Interviewer: The target is an ArsR family bacterial regulatory protein from Bacilli.

Target sequence: MDYLRVSKMMKAIAEPNRLQIVDKISTGEKCACDILDDFNFTQPTLSHHMKVLIDAGIVSARKEGKWHYYSLLSENIAEFQKLTNQIFKLQ

Starting nanobody, numbered sequentially along its chain: QVQLVESGGGMVQPGGSLRLSCAASGFTSDDYFMSWVRRAPGKGPEWVSTIYTGNGATNYADSVKGRFTISRDNAKNTLYLQMNSLKPEDTALYYCAAWDLDSADDHWGQGTQVTVSS

Folding the sequences together gives this model.
């Protein structure tokens, strides 16, 4: 059990805006412009939130032209889900 | 100043392998992104793969998943792209790029040519 890894991922999503961002990009890769349309904050604020999610291994980024595109790292999310089930003893 | 120098391109038959290298210098931090981007003849740029230097997390374009592997040697500050099971459609000029979320300026290498033909 890797408590440090799970804790870092939990801390990264323990903020309402970052939870909403994760929910929005869970349906597929999104451009930063599309994400900003749903929030009342600036591009630098989005970049900060994404840095936290990327450092935690939740989000991946790529760049095309001037725009950043964000997606979930599905293998890491699946591992996170597995580890939290082990902690919470769900069945 | 940041400098990126690609190498390892060449000609190979379909099904073959190549390993591209990108020597990086001039970075002041260890938390940035490195990407491989390719440009096929007559086409626009296509993202291939990205690695985040902060934690080593990687991602790939669907067209290369399972065939290409991005990696980085931290001691040598060198990015690699291992390309296996090469196809003619992989023929392109391959660029190494470095970027972060805060800077407007990307850093690019000169590109290295990969040609896959029988």

Designer: All structures and outcomes here are computed predictions, with no experiment to confirm them.

Interviewer: The binder's Tyr52, in CDR2, rests against target Ile54 and Asp55 and hydrogen-bonds to the latter. What does p.Tyr52Leu do?

Designer: It is predicted to impair binding severely, and the variant cannot be placed reliably. Leucine lacks both the ring and the hydroxyl, which probably matters. The starting design stays as the reference, our best so far.

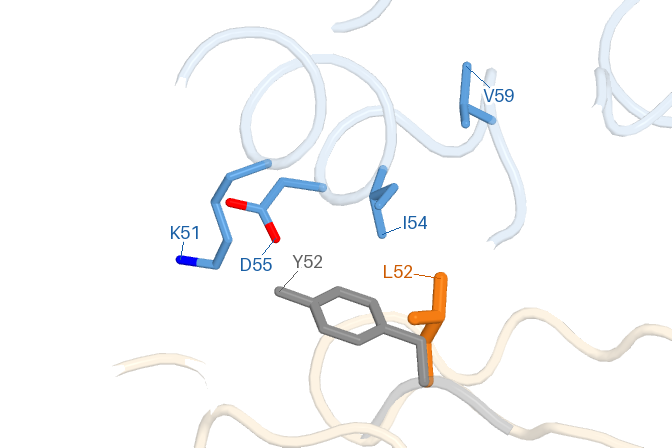
Binder substitution p.Tyr52Leu laid onto the reference pose, with the old side chain gray, the new one orange, and target Lys51, Ile54, Asp55 and Val59 blue. In every panel, a dashed line is a polar contact in that particular model; the text counts only contacts that most of the models share.

Interviewer: And p.Thr53Leu/p.Trp99Phe? Binder Thr53 has no consistent contact, while Trp99 in CDR3 lies against target Ala61, Arg62, Lys63 and His68.

Designer: This is expected to be a much weaker binder, so the reference stays. No dependable arrangement emerges, and I cannot apportion the loss between the substitutions.

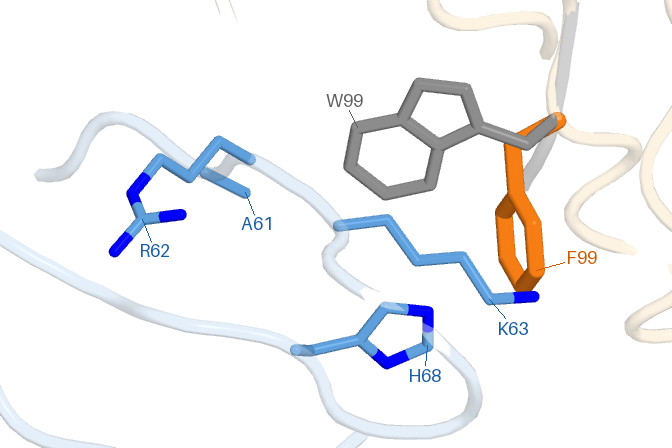
Binder p.Trp99Phe overlaid on the reference pose, beside target Ala61, Arg62, Lys63 and His68.

Interviewer: In the binder's CDR3, Asp100 grazes target His68 and Ala104 grazes target Lys63. How does p.Asp100Thr/p.Ala104Asp fare?

Designer: The pair is predicted to improve binding and is carried into the reference. Both contacts remain marginal, so they don't explain the gain. Moving a negative charge toward the target's Lys63 may help, but neither substitution is isolated.

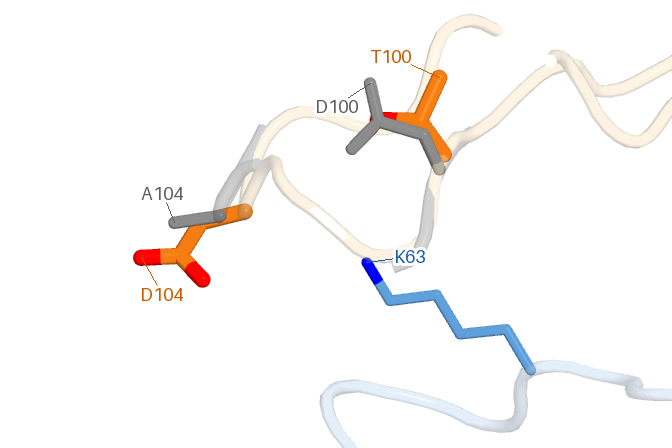
Binder p.Asp100Thr/p.Ala104Asp with target Lys63.

Interviewer: What about p.Asp31Ser/p.Asn55Tyr? Binder Asp31 in CDR1 touches target Lys51, and binder Asn55 in CDR2 hydrogen-bonds to the backbone of target Ile54 and Asp55.

Designer: Predicted binding is greatly impaired, and neither is kept. Ser31 has no stable contact. Tyr55 instead hydrogen-bonds to target Arg5 and leans on target Ala56 and Gly57, while binder Ala57 reaches target Leu73. These additions apparently fail to replace the lost contacts.

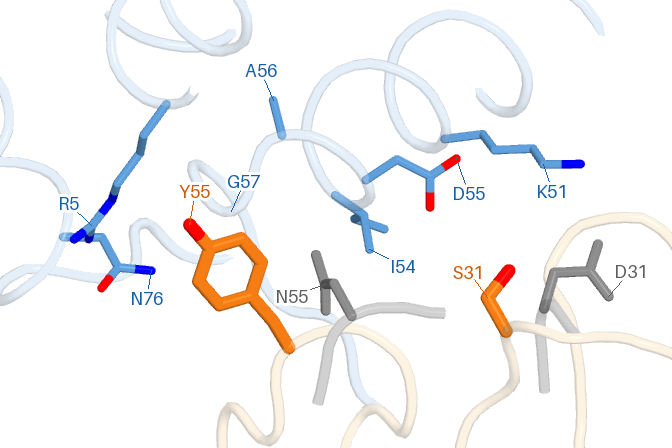
Binder p.Asp31Ser/p.Asn55Tyr among target Arg5, Lys51, Ile54, Asp55, Ala56 and Gly57.

Interviewer: Suppose p.Thr53Leu/p.Trp99Phe goes onto the current reference. Binder Thr53 still lacks a regular partner, and Trp99 still covers target Ala61, Arg62, Lys63 and His68.

Designer: Here it is expected to be a stronger binder, and it becomes the reference. Leu53 makes no lasting contact, and Phe99 keeps tryptophan's partners. Binder Thr100 gains a backbone hydrogen bond to target His68, while binder Asp31 eases away from target Lys51. Perhaps the smaller ring lets the altered CDR3 settle. The pair's effect evidently depends on its background, which now includes Thr100 and Asp104.

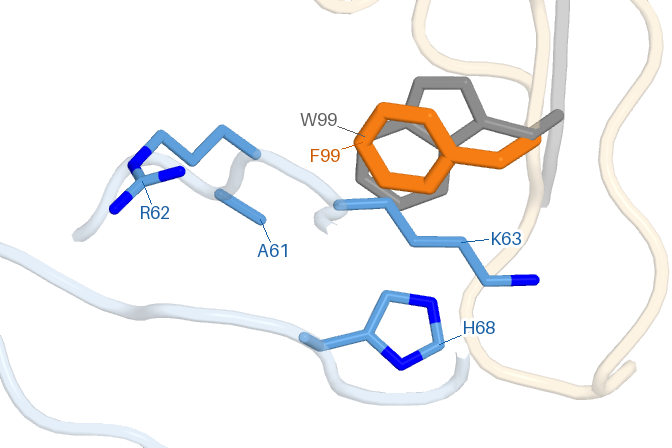
Binder p.Trp99Phe beside target Ala61, Arg62, Lys63 and His68.

Interviewer: Binder Asp106 in CDR3 sits against target Lys63. What happens with p.Asp106Glu?

Designer: Predicted binding is essentially unchanged, so the reference keeps aspartate. Glutamate touches the same lysine with the same charge, suggesting there is room for its extra length.

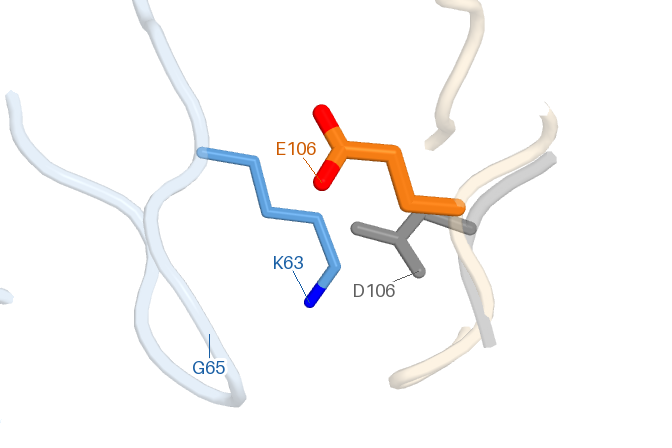
Binder p.Asp106Glu near target Lys63 and Gly65.

Interviewer: How about p.Asn55Asp, at the binder asparagine that bonds to the backbone of target Ile54 and Asp55?

Designer: A far weaker binder is expected, with no trustworthy placement, so asparagine stays. Its amide can donate hydrogen bonds to backbone carbonyls, which aspartate cannot. That loss, plus a negative charge near the target's Asp55, is a plausible cause.

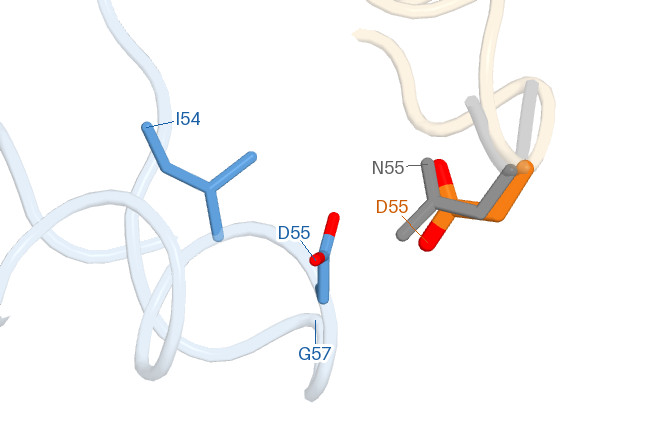
Binder p.Asn55Asp with target Ile54, Asp55 and Gly57.

Interviewer: Take p.Phe33Met/p.Asn55Lys. Binder Phe33 in CDR1 meets target Ile54 and Ala61, and Asn55 makes those backbone bonds.

Designer: The pair is predicted to impair binding sharply and is dropped. Met33 retains only target Ile54. Lys55 touches target Asp55 but loses the backbone bonds and approaches the like-charged target Lys8. Binder Thr50 gains a hydrogen bond to the backbone of target Ala61, and binder Asp102 a salt bridge to target Lys51, seemingly too little compensation.

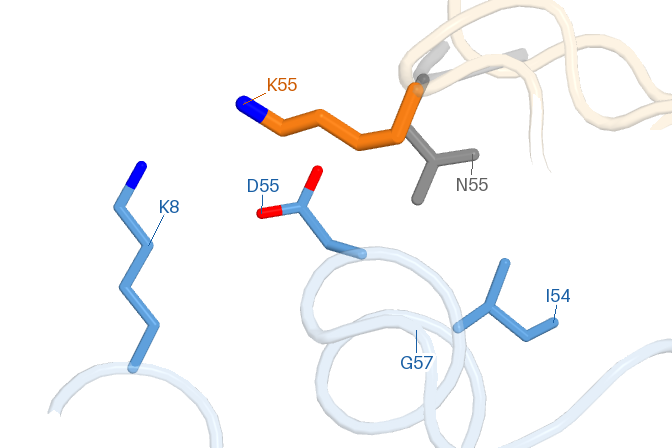
Binder p.Asn55Lys among target Lys8, Ile54, Asp55 and Gly57.

Interviewer: Binder Asp104 now makes a backbone hydrogen bond to target Lys63. What follows from p.Asp104Gln?

Designer: Binding is expected to be about the same, and the reference stands. Glutamine keeps that backbone bond, so the negative charge here looks dispensable.

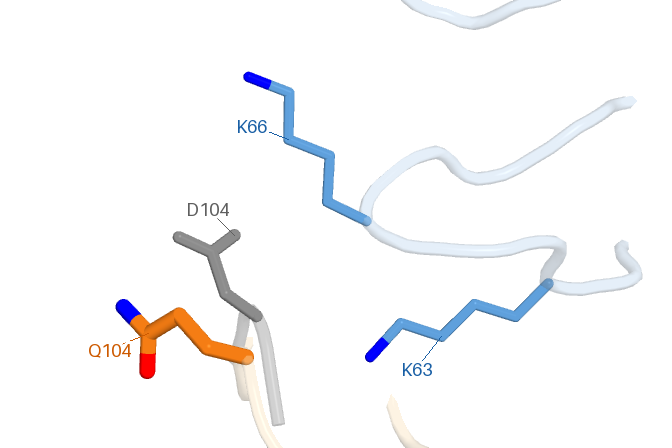
Binder p.Asp104Gln near target Lys63 and Lys66.

Interviewer: And p.Asp31Lys, where the binder's aspartate only brushes target Lys51?

Designer: No real change in binding is predicted, and Asp31 remains. The two lysines lie close despite their like charges; perhaps their flexibility softens the repulsion.

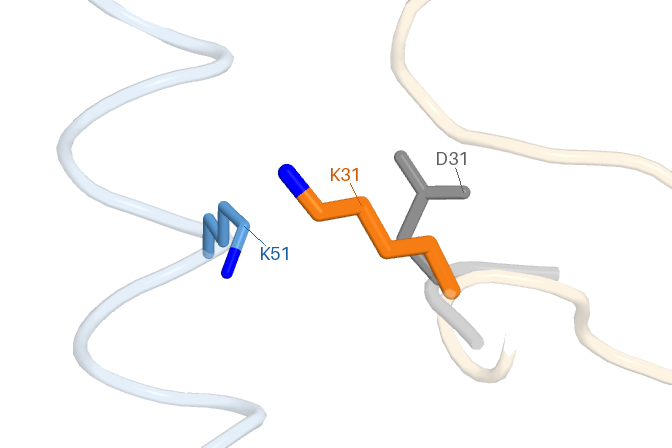
Binder p.Asp31Lys beside target Lys51.

Interviewer: What does p.Tyr52Arg do to the binder, given tyrosine's contact with target Ile54 and hydrogen bond to target Asp55?

Designer: It is predicted to impair binding, so tyrosine stays. Arg52 still touches Ile54 and forms a salt bridge with target Asp55, and binder Asp102 gains another with target Lys51. As with leucine, the replacement probably cannot match a flat ring and a hydrogen-bonding group together.

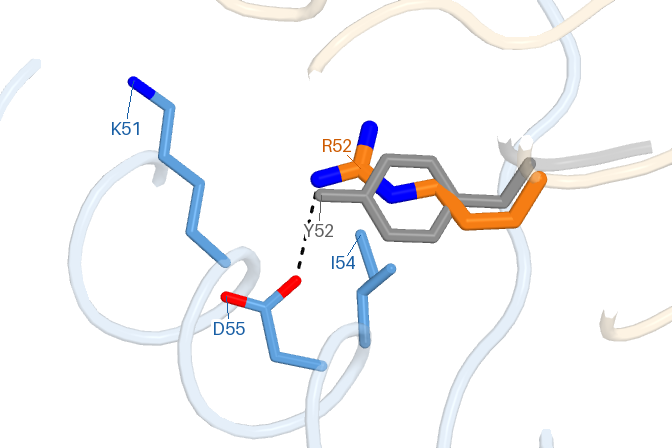
Binder p.Tyr52Arg with target Lys51, Ile54 and Asp55.

Interviewer: Consider p.Thr50Tyr/p.Asn55Tyr. Binder Thr50 in CDR2 skims target Ala61 and Arg62, while Asn55 holds the target's backbone.

Designer: The expected result is a much weaker binder, leaving the reference in place. Its position on the target is uncertain. Tyr50 might crowd the interface, though losing Asn55 could be enough, since every variant replacing it fares badly.

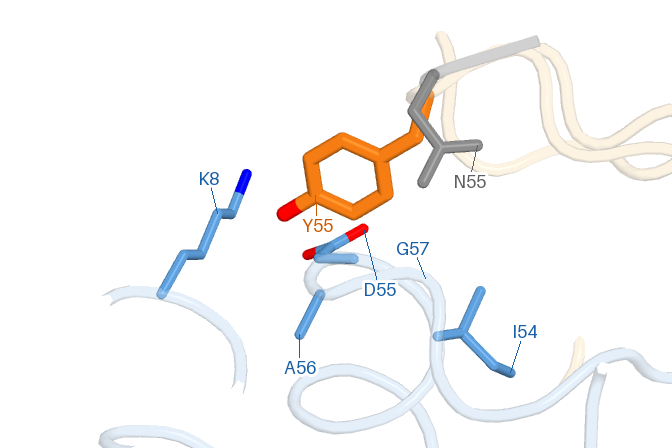
Binder p.Asn55Tyr laid onto the reference pose, with target Lys8, Ile54, Asp55, Ala56 and Gly57.

Interviewer: Binder Leu101 in CDR3 nestles among target Met50, Lys51, Ile54, His68 and Tyr70. What about p.Leu101Ile?

Designer: This substitution is predicted to improve binding and joins the reference. Isoleucine keeps those partners, and also touches target Ser47 and makes a backbone hydrogen bond to it. Binder Phe33 now reaches target Ser60. Branching closer to the backbone may better fit this largely nonpolar patch between helix and strand.

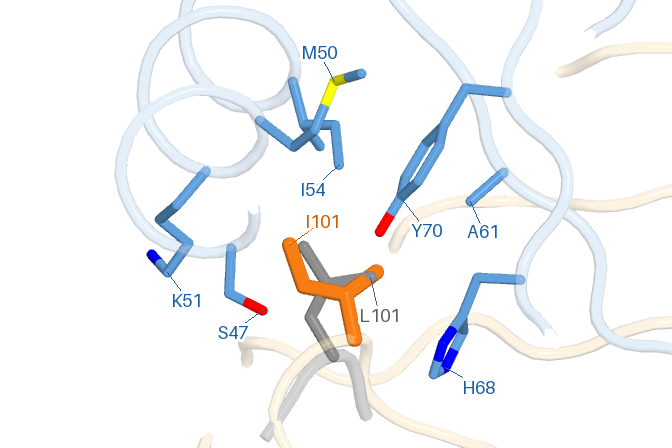
Binder p.Leu101Ile among target Ser47, Met50, Lys51, Ile54, His68 and Tyr70.

Interviewer: How does p.Phe99Trp/p.Ile101Leu compare? Binder Ile101 occupies that patch, and Phe99 lies over target Ala61, Arg62, Lys63 and His68.

Designer: A weaker binder is expected, so the reference holds. Trp99 has the same partners, but Leu101 touches only target Lys51, His68 and Tyr70. The backbone bonds from binder positions 100, 101 and 104 disappear, as does Phe33's contact with target Ser60. The whole loop seems to sit less snugly.

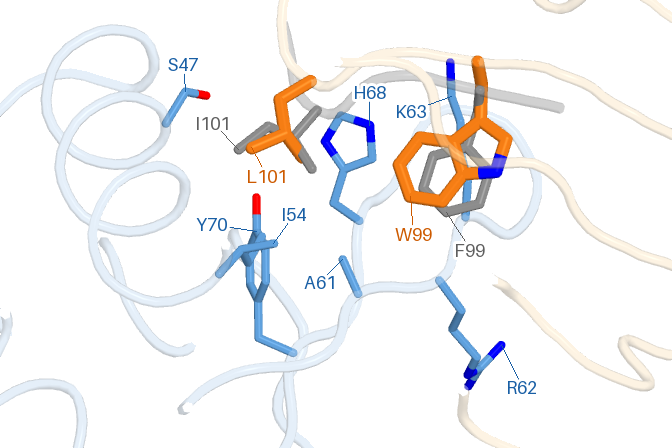
Binder p.Phe99Trp/p.Ile101Leu with target Ser47, Ile54, Ala61, Arg62, Lys63, His68 and Tyr70.

Interviewer: And p.Thr100Leu/p.Ser103Tyr? Binder Thr100 bonds through its backbone to target His68, and Ser103 lightly touches target Lys63 and His68.

Designer: Together they are predicted to impair binding, and neither is retained. Their own contacts persist. Elsewhere, binder Asp31 gains a salt bridge to target Lys51, and binder Asp105 a backbone bond to target Lys63. However, binder Ile101 loses target Tyr70, and binder Asp106 loses its salt bridge to Lys63. The added bulk may shift the loop.

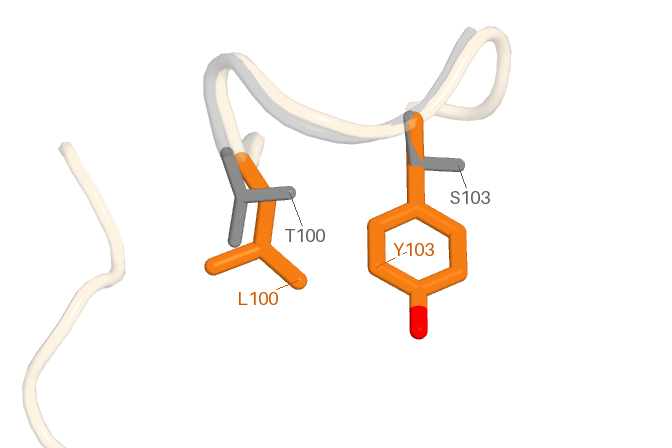
Binder p.Thr100Leu/p.Ser103Tyr, with no target residue near enough to draw.

Interviewer: What of p.Phe99Glu/p.Thr100Asn, changing the binder's ring against target Ala61, Arg62, Lys63 and His68, and its neighbor bonded to His68?

Designer: Predicted binding is heavily impaired, with no convincing pose, and the reference is unchanged. Glutamate probably cannot cover the target's strands as an aromatic ring does, although Asn100 may contribute.

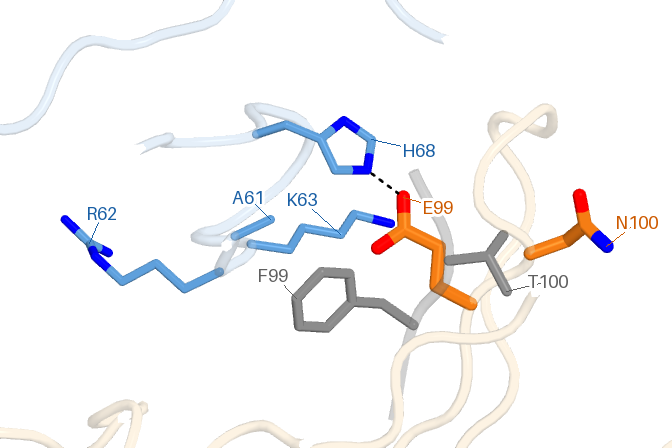
Binder p.Phe99Glu/p.Thr100Asn beside target Ala61, Arg62, Lys63 and His68.

Interviewer: Binder Phe33 contacts target Ile54, Ser60 and Ala61, and Ile101 fills the patch around target Met50. What does p.Phe33Met/p.Ile101Ser give?

Designer: It is expected to be a far weaker binder and is set aside. No reliable complex emerges. Trading a ring for a flexible chain, and isoleucine for small, polar serine, likely removes much of the nonpolar contact around target Ile54.

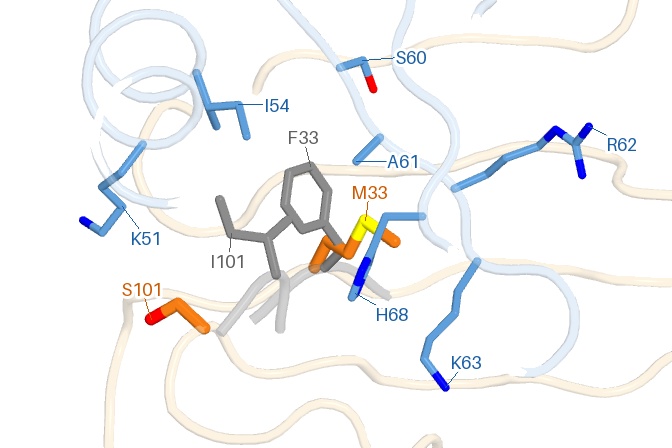
Binder p.Phe33Met/p.Ile101Ser overlaid on the reference pose, near target Lys51, Ile54, Ser60, Ala61 and His68.

Interviewer: How about p.Tyr52Ser/p.Phe99Gln? Binder Tyr52 meets the target's helix at Ile54 and Asp55, and Phe99 meets its strands around Arg62 and His68.

Designer: This pair is predicted to impair binding greatly, so both rings stay. The placement is unresolved. Smaller polar residues presumably leave both surfaces poorly covered, but their effects cannot be separated.

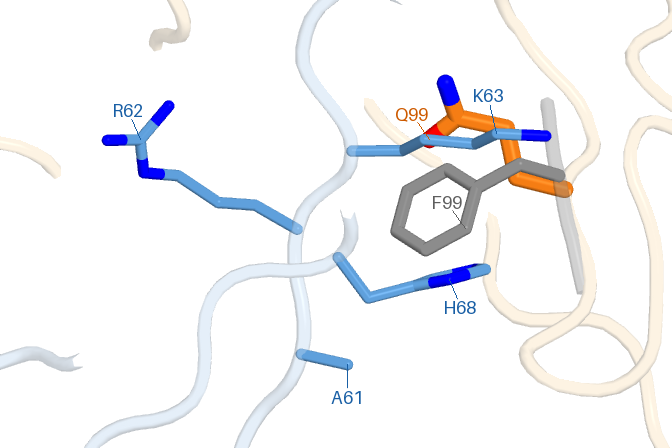
Binder p.Phe99Gln with target Ala61, Arg62, Lys63 and His68.

Interviewer: And p.Thr100Ser/p.Asp102Gln? Binder Thr100 has its backbone bond to target His68, while Asp102 just reaches target Ser47.

Designer: The variant is expected to be a weaker binder and is not adopted. Ser100 keeps the bond and Gln102 rests against target Lys51, but binder Asp106 loses its salt bridge to target Lys63. Threonine's branching may help shape the loop, though it never changes alone.

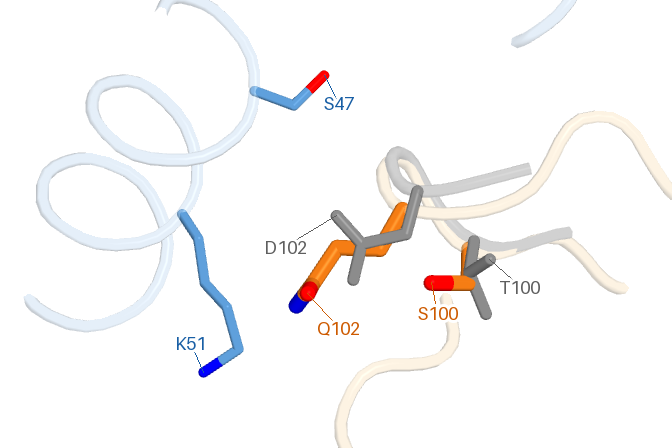
Binder p.Thr100Ser/p.Asp102Gln near target Ser47 and Lys51.

Interviewer: Which design ranks best overall?

Designer: The one carrying p.Thr53Leu/p.Trp99Phe/p.Asp100Thr/p.Leu101Ile/p.Ala104Asp. It is expected to be a much stronger binder than the start, and its interface is modelled with confidence.

Its sequence: QVQLVESGGGMVQPGGSLRLSCAASGFTSDDYFMSWVRRAPGKGPEWVSTIYLGNGATNYADSVKGRFTISRDNAKNTLYLQMNSLKPEDTALYYCAAFTIDSDDDHWGQGTQVTVSS

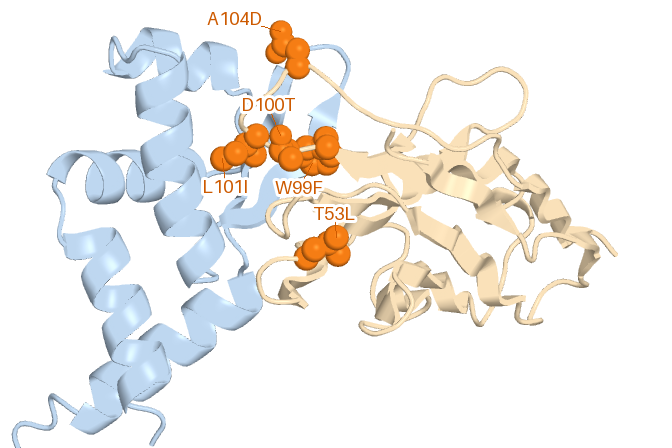
The whole final complex, with the target pale blue, the binder pale orange, and side chains that differ from the start as orange spheres.

Interviewer: What does this target want from a binder?

Designer: The predictions favor close nonpolar contact around target Ile54, supplied by binder Phe33, Tyr52 and Ile101, and an aromatic residue at binder position 99 across the strands, preferably phenylalanine in this loop. They favor specific hydrogen bonds too: binder Tyr52 to target Asp55, and binder Asn55 to the adjacent backbone. CDR3 adds backbone bonds from positions 100, 101 and 104. Around these, binder Trp47 meets target Arg62, binder Asn59 bonds to target Ser71, and an acidic residue at 106 pairs with target Lys63.

Binder positions 31 and 104 tolerate the charge changes examined. The predictions disfavor replacing Tyr52 or Asn55, and variants with methionine at 33 or polar residues at 99 or 101. New salt bridges to target Lys51 do not rescue variants that give up the central contacts.